# Mutating a minibinder against a Vigna FAS1 domain-containing protein

The target is a FAS1 domain-containing protein from Vigna.

Target sequence: MVDPTSSTPSPPTQQINNNFDGLIGATYFGALISILSSDNGTVPPFSATIFLPRDPALDRPVPDPLLLPYHVVPQRLSFSDLLLLSRRARLPTLLTGKTISVTDNSPANFSIDHIPLIHPDLLSTPYLAVHGIQSFLNYSSDSG

Starting binder sequence: SDEMIREIFRELFAKLSDEEFQEWIRPYEKDSDRMLAATKDPARKKRMERVFEIFREVIVEEARKRAQ

The predicted pose of the binder on its target:
Amino acid sequence: MVDPTSSTPSPPTQQINNNFDGLIGATYFGALISILSSDNGTVPPFSATIFLPRDPALDRPVPDPLLLPYHVVPQRLSFSDLLLLSRRARLPTLLTGKTISVTDNSPANFSIDHIPLIHPDLLSTPYLAVHGIQSFLNYSSDSG
Amino acid sequence: SDEMIREIFRELFAKLSDEEFQEWIRPYEKDSDRMLAATKDPARKKRMERVFEIFREVIVEEARKRAQ
Repeated sequence: MVDPTSSTPSPPTQQINNNFDGLIGATYFGALISILSSDNGTVPPFSATIFLPRDPALDRPVPDPLLLPYHVVPQRLSFSDLLLLSRRARLPTLLTGKTISVTDNSPANFSIDHIPLIHPDLLSTPYLAVHGIQSFLNYSSDSG
Repeated sequence: SDEMIREIFRELFAKLSDEEFQEWIRPYEKDSDRMLAATKDPARKKRMERVFEIFREVIVEEARKRAQ
């Protein structure tokens, strides 16, 4: 009768989970729709990685349209691919001249521009990898 | 492209249980209305309308698959 406390293993938000459930999907839905609704400068025609920020307020527009292309890398990078990157590796984005930096490449604490990756492999197609991140990235504070 | 967007939505739904799928489709009309109302740029609004149209089409497609 040792481990009755294991009956609720999912409460911690730090649980890395490749599953895309309805509640988690609703959290990222607004950002996903906003990126897909951008003009051709934000959604590449071929291969991409999208870092979707958590947005608990689905009724708000994305505040800065230049912010959206900063969340898109024109290369498909699954979580497995991301883990192969070195710390301080820089990824090009669809915001011309701006890159994001891998600031922690450990599997349990992966982060870009110091923003944790909380839902790796949220969506995956042959052309697209989508990961959930804790908050919006900010191209103005690009730390290089 | 429209086909890339369809594939994204197909992958989204493919990962969902039947219960999760129903949860996704239940509020989407309210969510689409709110997001469209908040979008001021006419060109962006038109693109968003197209994205939601594709989303609706993939919902019907997925519902048919699950009924089989």

Every structure and binding outcome described here is a computational prediction, not a measurement.

## 1. Trp24 and Val51

The first mutant puts proline in place of the binder's Trp24 and threonine in place of Val51. It scores level with the template (the best design so far, here the starting binder) and is not kept. Trp24, in helix 2, lies against target Gly25 and Phe29, whereas proline touches Phe20. In helix 3, Thr51 trades target Leu36 for Ile33 and a hydrogen bond to Ser37. Gains and losses may cancel.

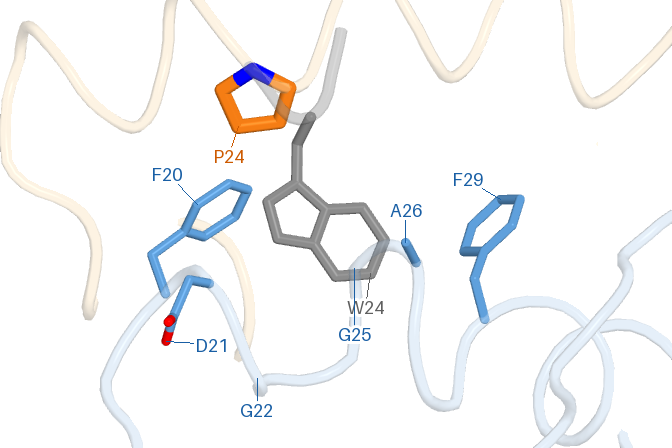
Proline in place of Trp24 near target Phe20, Gly25 and Phe29, with the old side chain gray, the new one orange and target residues blue. The close-ups each come from a single predicted structure, whose polar contacts are dashed; the description keeps to bonds found in a majority of the models.

## 2. Pro27

Alanine in place of binder Pro27 is computed to be favorable, and this mutant becomes the template. The proline has no consistent contact with the target, while alanine rests against target Phe29. Its methyl group probably suits the aromatic ring, and restoring a backbone NH may also steady helix 2.

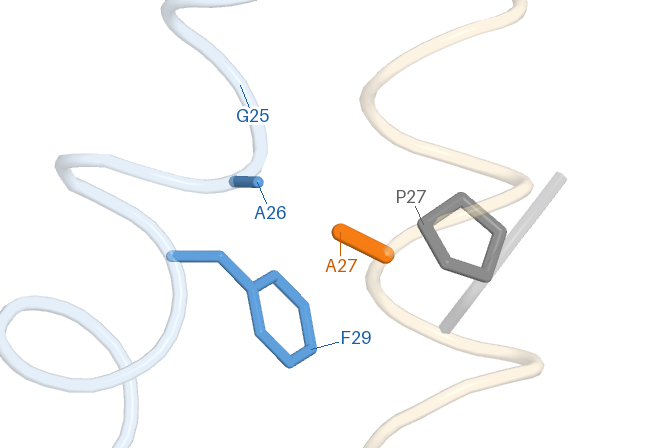
Alanine in place of Pro27 beside target Gly25, Ala26 and Phe29, with the old binder superimposed on the new pose.

## 3. Tyr28

With valine in place of the binder's Tyr28, the modelled interface deteriorates. Both side chains touch target Phe29, but the mutant loses the contact between binder Phe9 and target Ile33. A short, branched residue may fill this space less well than a ring, and it is less suited to a helix.

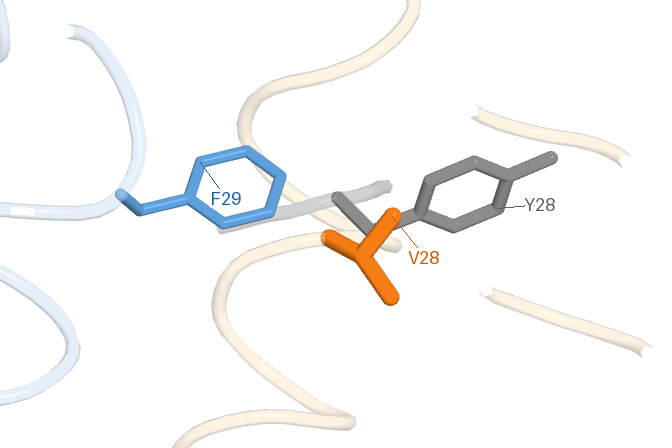
Valine in place of binder Tyr28, next to target Phe29.

## 4. Phe9 and Glu20

Methionine in place of binder Phe9, together with lysine in place of Glu20, is predicted to destabilize the complex severely. In the template, Phe9 of helix 1 sits on target Ile33 and Leu36, and Glu20 only grazes Gly22. The mutant cannot be placed reliably, so its contacts are unknown. Losing the ring from a hydrophobic patch is a plausible cause, but the charge reversal may also matter.

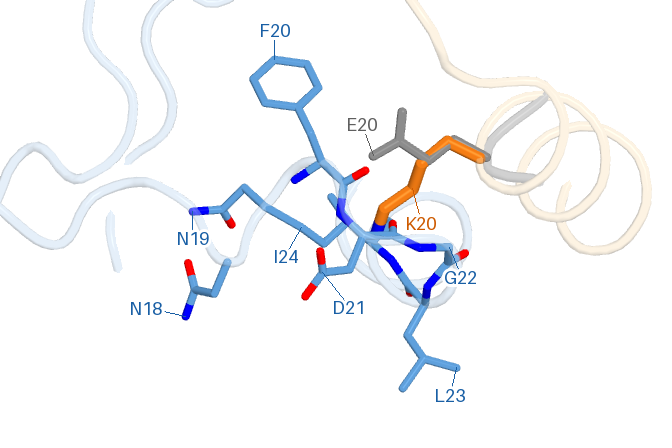
Lysine in place of Glu20 near target Asp21, Gly22 and Leu23, with the mutant superimposed on the template's pose.

## 5. Arg47

Methionine in place of binder Arg47 leaves the prediction essentially unchanged, and the template stays. Arginine touches target Ser37 and Asp39 and hydrogen-bonds to the Ser37 backbone. Methionine keeps only the packing against Ser37, while binder Met48 gains target Ile33. The arginine's charged tip appears dispensable.

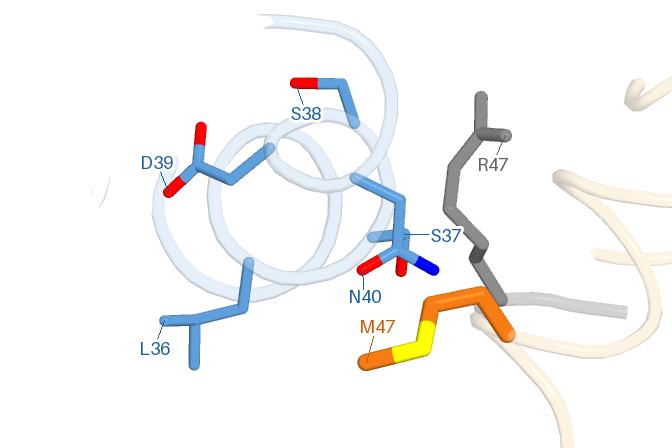
Methionine in place of Arg47, beside target Ser37, Ser38 and Asp39.

## 6. Ala27

Leucine in place of binder Ala27 scores about the same as the template, so alanine remains. Leucine still meets target Phe29 and extends to Gly25, but binder Phe52 loses its own contact with Phe29. The extra bulk seems to redistribute the packing without improving it.

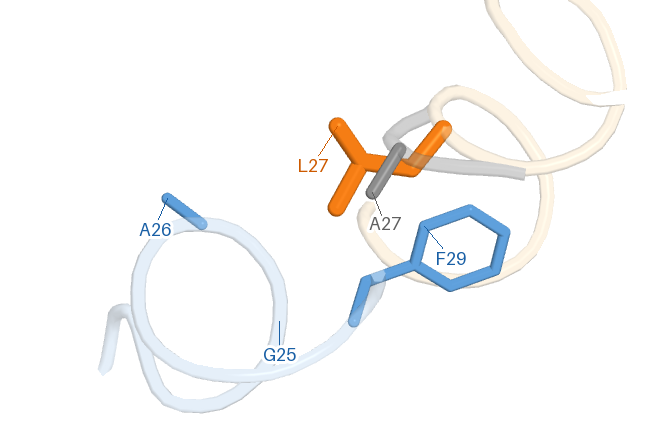
Leucine in place of Ala27, with target Gly25, Ala26 and Phe29.

## 7. Lys15

Asparagine in place of binder Lys15 is computed to be neutral and is not adopted. The lysine hydrogen-bonds to the backbone of target Leu122, while the shorter asparagine has no regular partner. Binder Arg47 also loses contacts, but new ones elsewhere, including binder Met4 with target Pro44, may compensate.

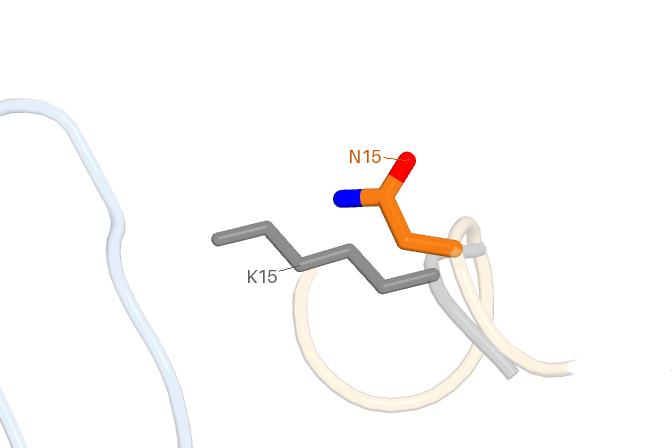
Asparagine in place of Lys15, with the old binder superimposed on the new pose and no target residue near enough to draw.

## 8. Glu20

Tyrosine in place of binder Glu20 is computed to be unfavorable. Where glutamate just brushes target Gly22, the ring lies against both Asp21 and Gly22. These offer little hydrophobic surface, so the added contact may be worth little. Binder Asp41 also ends up near target Asp39, a potentially repulsive pairing.

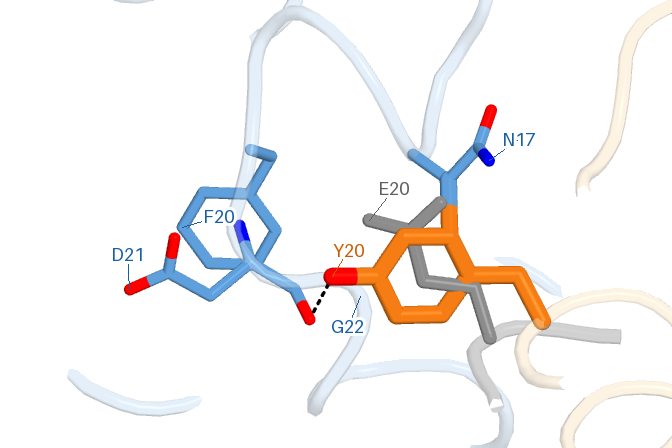
Tyrosine in place of Glu20, near target Phe20, Asp21 and Gly22.

## 9. Arg34 and Met35

This mutant carries tyrosine in place of binder Arg34 and valine in place of Met35, and it scores below the template. Tyrosine removes a positive charge from beside target Arg60 and leans on Arg60 and Pro61, which looks helpful. However, Met35 spans target Phe29, Gly30 and Ile33, whereas valine hardly reaches Ile33. That lost coverage is the likelier cause, though neither mutation is tested alone.

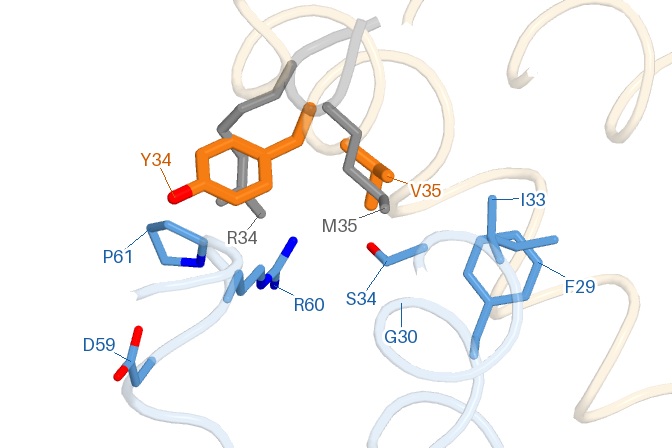
Tyrosine in place of Arg34 and valine in place of Met35, with target Phe29, Gly30, Ile33, Arg60 and Pro61.

## 10. Glu23

With threonine in place of binder Glu23, the modelled interface holds steady, and the template is retained. Glutamate skims target Leu23, and threonine skims Leu23, Gly25 and Ala26. Such light contacts suggest a peripheral position. Binder Arg44 loses its hydrogen bond to the target Ser34 backbone at no evident cost.

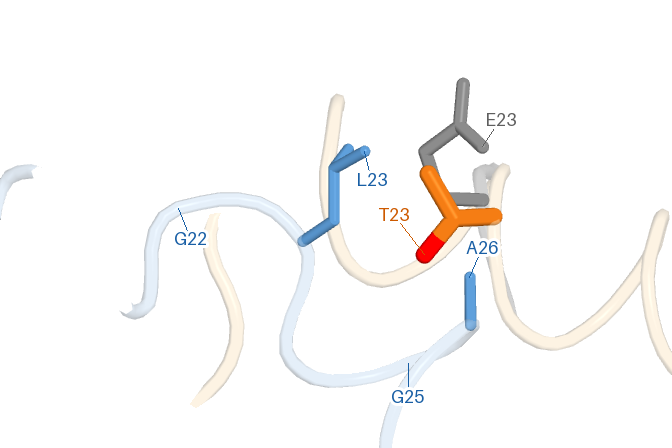
Threonine in place of Glu23, near target Leu23, Gly25 and Ala26.

## 11. Ala27 and Met48

Phenylalanine in place of binder Ala27, combined with tyrosine in place of Met48, scores far below the template. Phe27 adds target Ala26 and Leu58 to alanine's contact with Phe29. Tyr48 keeps methionine's contact with target Ser37, adds Ile33 and hydrogen-bonds to Ser34. Yet the binder shifts, and its Phe52 leaves target Phe29. One or both rings may be too large for the original fit.

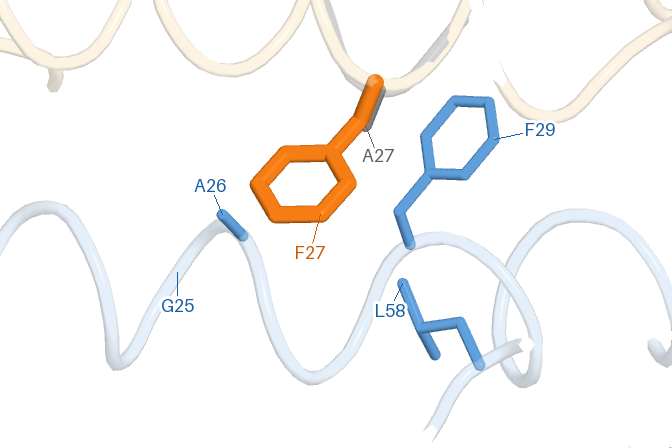
Phenylalanine in place of Ala27, among target Ala26, Phe29 and Leu58.

## 12. Glu7 and Arg44

Valine in place of binder Glu7 and asparagine in place of Arg44 together make no clear predicted difference, and neither is kept. Glu7 rests on target Thr125, which valine only grazes. Asn44 gives up arginine's hydrogen bond to the target Ser34 backbone and lightly touches Ser37 and Asp39. Both original contacts look replaceable, perhaps offset by binder Met48 meeting target Ile33.

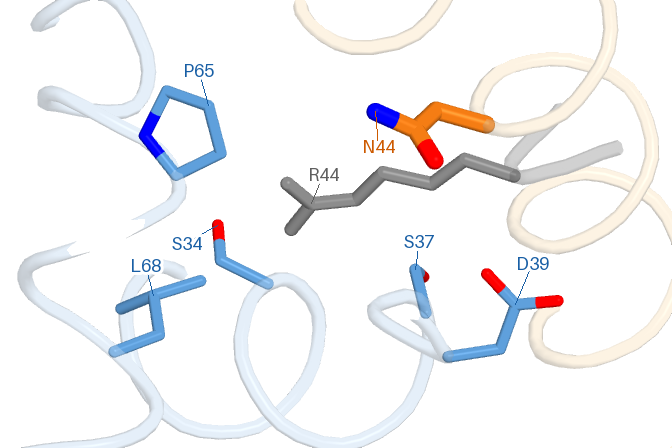
Asparagine in place of Arg44, near target Ser34, Ser37 and Asp39.

## 13. Arg47 and Val51

The modelled interface deteriorates with tryptophan in place of binder Arg47 and alanine in place of Val51. Tryptophan abandons target Ser37 and Asp39 for Asn40, alanine loses valine's contact with Leu36, and binder Met48 comes off Ser37. Since methionine at 47 and threonine at 51 are tolerated in earlier mutants, the bulky ring, the small alanine or both may spoil the seating of helix 3.

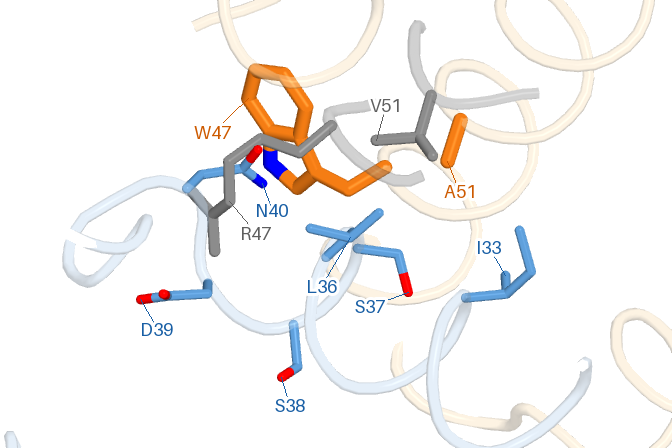
Tryptophan in place of Arg47 and alanine in place of Val51, with target Leu36, Ser37, Asp39 and Asn40.

## 14. Tyr28 and Asp31

Phenylalanine in place of binder Tyr28, along with asparagine in place of Asp31, is predicted to stabilize the complex. Both mutations enter the template. Phe28 keeps a ring against target Phe29, while residue 31 moves from Phe29 to Leu58. Removing a hydroxyl and a negative charge could make this hydrophobic surface easier to bury, but this mutant cannot separate the two effects.

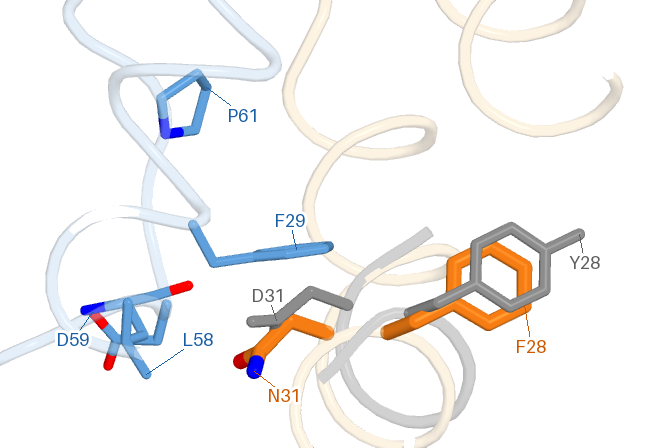
Phenylalanine in place of binder Tyr28 and asparagine in place of Asp31, with target Phe29, Leu58 and Asp59.

## 15. Glu23 and Phe28

With glutamine in place of binder Glu23 and tyrosine in place of Phe28, the mutant scores level with the template and is set aside. Residue 23 still brushes target Gly25 and Ala26, and either ring at 28 meets Phe29. This hints that Asn31 drives the previous gain, although Gln23 could mask a cost of restoring tyrosine.

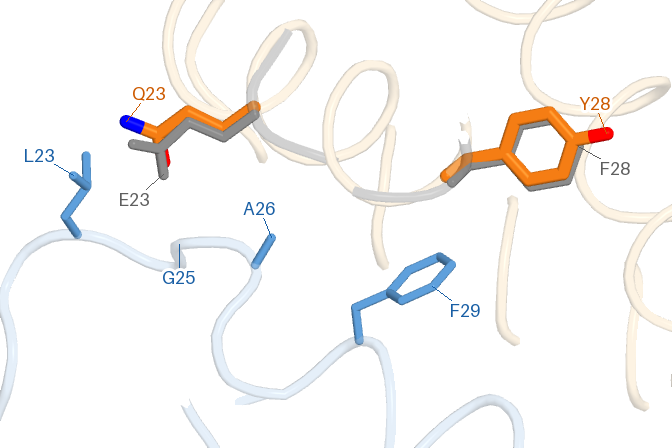
Glutamine in place of Glu23 and tyrosine in place of Phe28, near target Gly25, Ala26 and Phe29.

## 16. Trp24 and Phe52

Leucine in place of both Trp24 and Phe52 of the binder is computed to be strongly unfavorable. In this template, Trp24 hydrogen-bonds to the backbone of target Ile24 and covers target Ala26, Tyr28, Phe29 and Leu32, whereas Leu24 holds no lasting contact. Leu52 retains target Ile33 but loses Phe29. Stripping both rings from around Phe29 probably explains the drop. Trp24 cannot be singled out, especially as the first mutant tolerates proline there, on a template where tryptophan is less engaged.

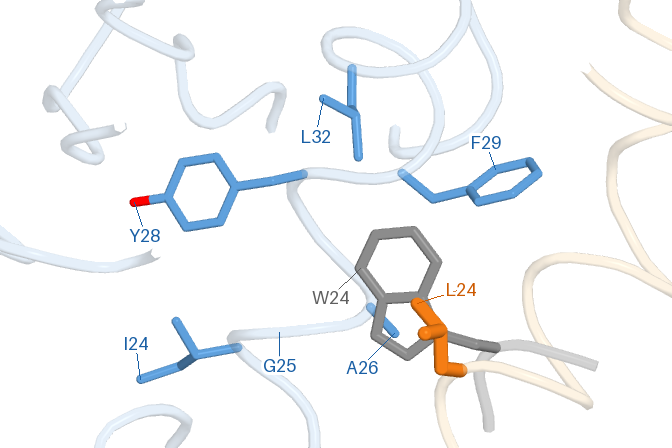
Leucine in place of Trp24, facing target Ile24, Ala26, Tyr28, Phe29 and Leu32.

## 17. Asn31

Isoleucine in place of binder Asn31 neither improves nor worsens the modelled interface appreciably, so asparagine stays. Isoleucine keeps the contact with target Leu58 and adds Phe29. That a polar and a hydrophobic residue fare alike suggests that being uncharged matters more here than extra packing.

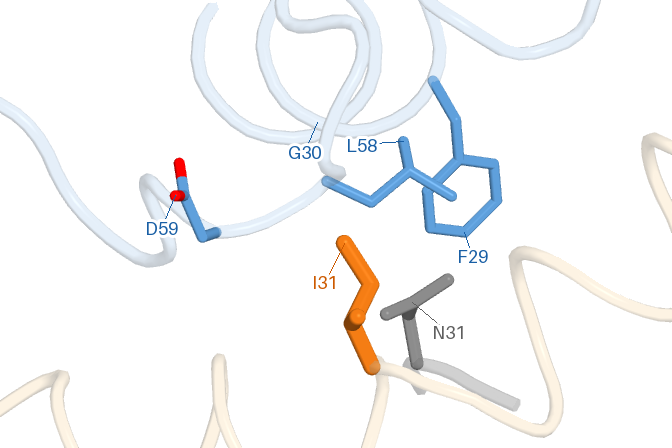
Isoleucine in place of Asn31, with target Phe29, Gly30 and Leu58.

## 18. Met4 and Ala27

Glutamate in place of binder Met4, paired with phenylalanine in place of Ala27, is predicted to destabilize the complex greatly. Glutamate loses methionine's contact with target Pro45, and Phe27 presses on Ala26 as well as Phe29. The binder shifts, and its Ile8 leaves target Leu123. Both Phe27 mutants move and fare badly, which points to crowding, though each carries a second mutation.

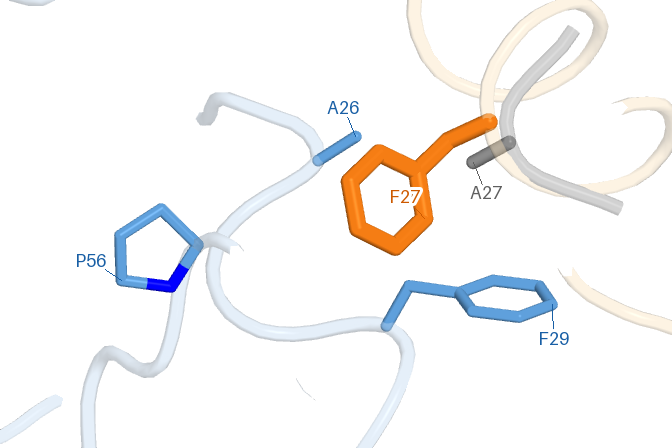
Phenylalanine in place of Ala27, beside target Ala26, Phe29 and Pro56.

## 19. Glu11

Aspartate in place of binder Glu11 scores below the template. Both residues touch target Thr125, so the local contact does not explain the result. Binder Ile8 loses target Leu123 and binder Trp24 loses target Ala26, possibly because aspartate, shorter and a poorer helix former, alters how helix 1 sits.

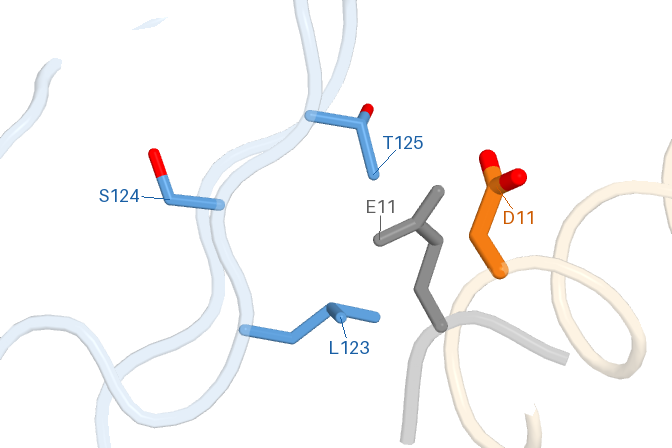
Aspartate in place of Glu11, near target Leu123, Ser124 and Thr125.

## What the target favors

The best design is mutant 14, with alanine in place of Pro27, phenylalanine in place of Tyr28 and asparagine in place of Asp31. It scores far above the starting binder, and its interface is predicted with confidence.

Final binder sequence: SDEMIREIFRELFAKLSDEEFQEWIRAFEKNSDRMLAATKDPARKKRMERVFEIFREVIVEEARKRAQ

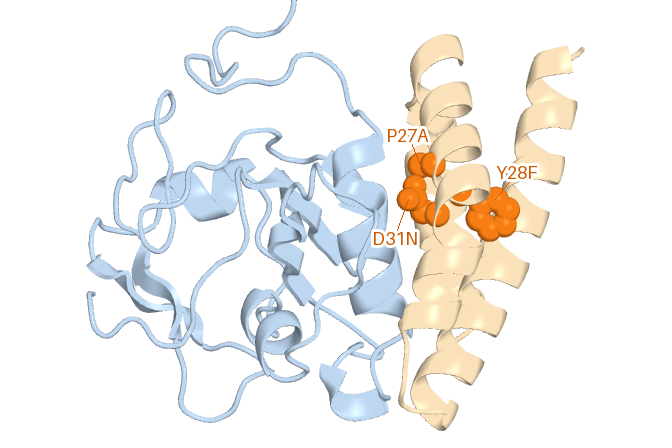
The final complex, with the target pale blue, the binder pale orange and the side chains that differ from the start as orange spheres.

The predictions favor close hydrophobic coverage of the target helix bearing Phe29, Leu32, Ile33 and Leu36. Binder Trp24, Ala27, Phe28, Met35, Phe52 and Phe55 surround Phe29, while binder Ile5, Ile8, Phe9, Met48 and Val51 cover the rest. Ile8 also reaches target Leu123 and Leu128.

On the binder, the preferred choices are alanine or leucine at 27, an aromatic ring at 28, an uncharged residue at 31 and glutamate over aspartate at 11. Evidence from double mutants also supports keeping the rings at 9, 24 and 52 and the long methionine at 35. Polar positions 7, 15, 23 and 44 appear more forgiving, and 47 accepts methionine.

The predictions argue against proline at 27, tyrosine at 20 and shrinking the side chains that cover the target helix. Large rings at 27, 47 and 48 are also suspect, although they appear only alongside other mutations. Added contacts seem to bring little when they displace the packing around target Phe29.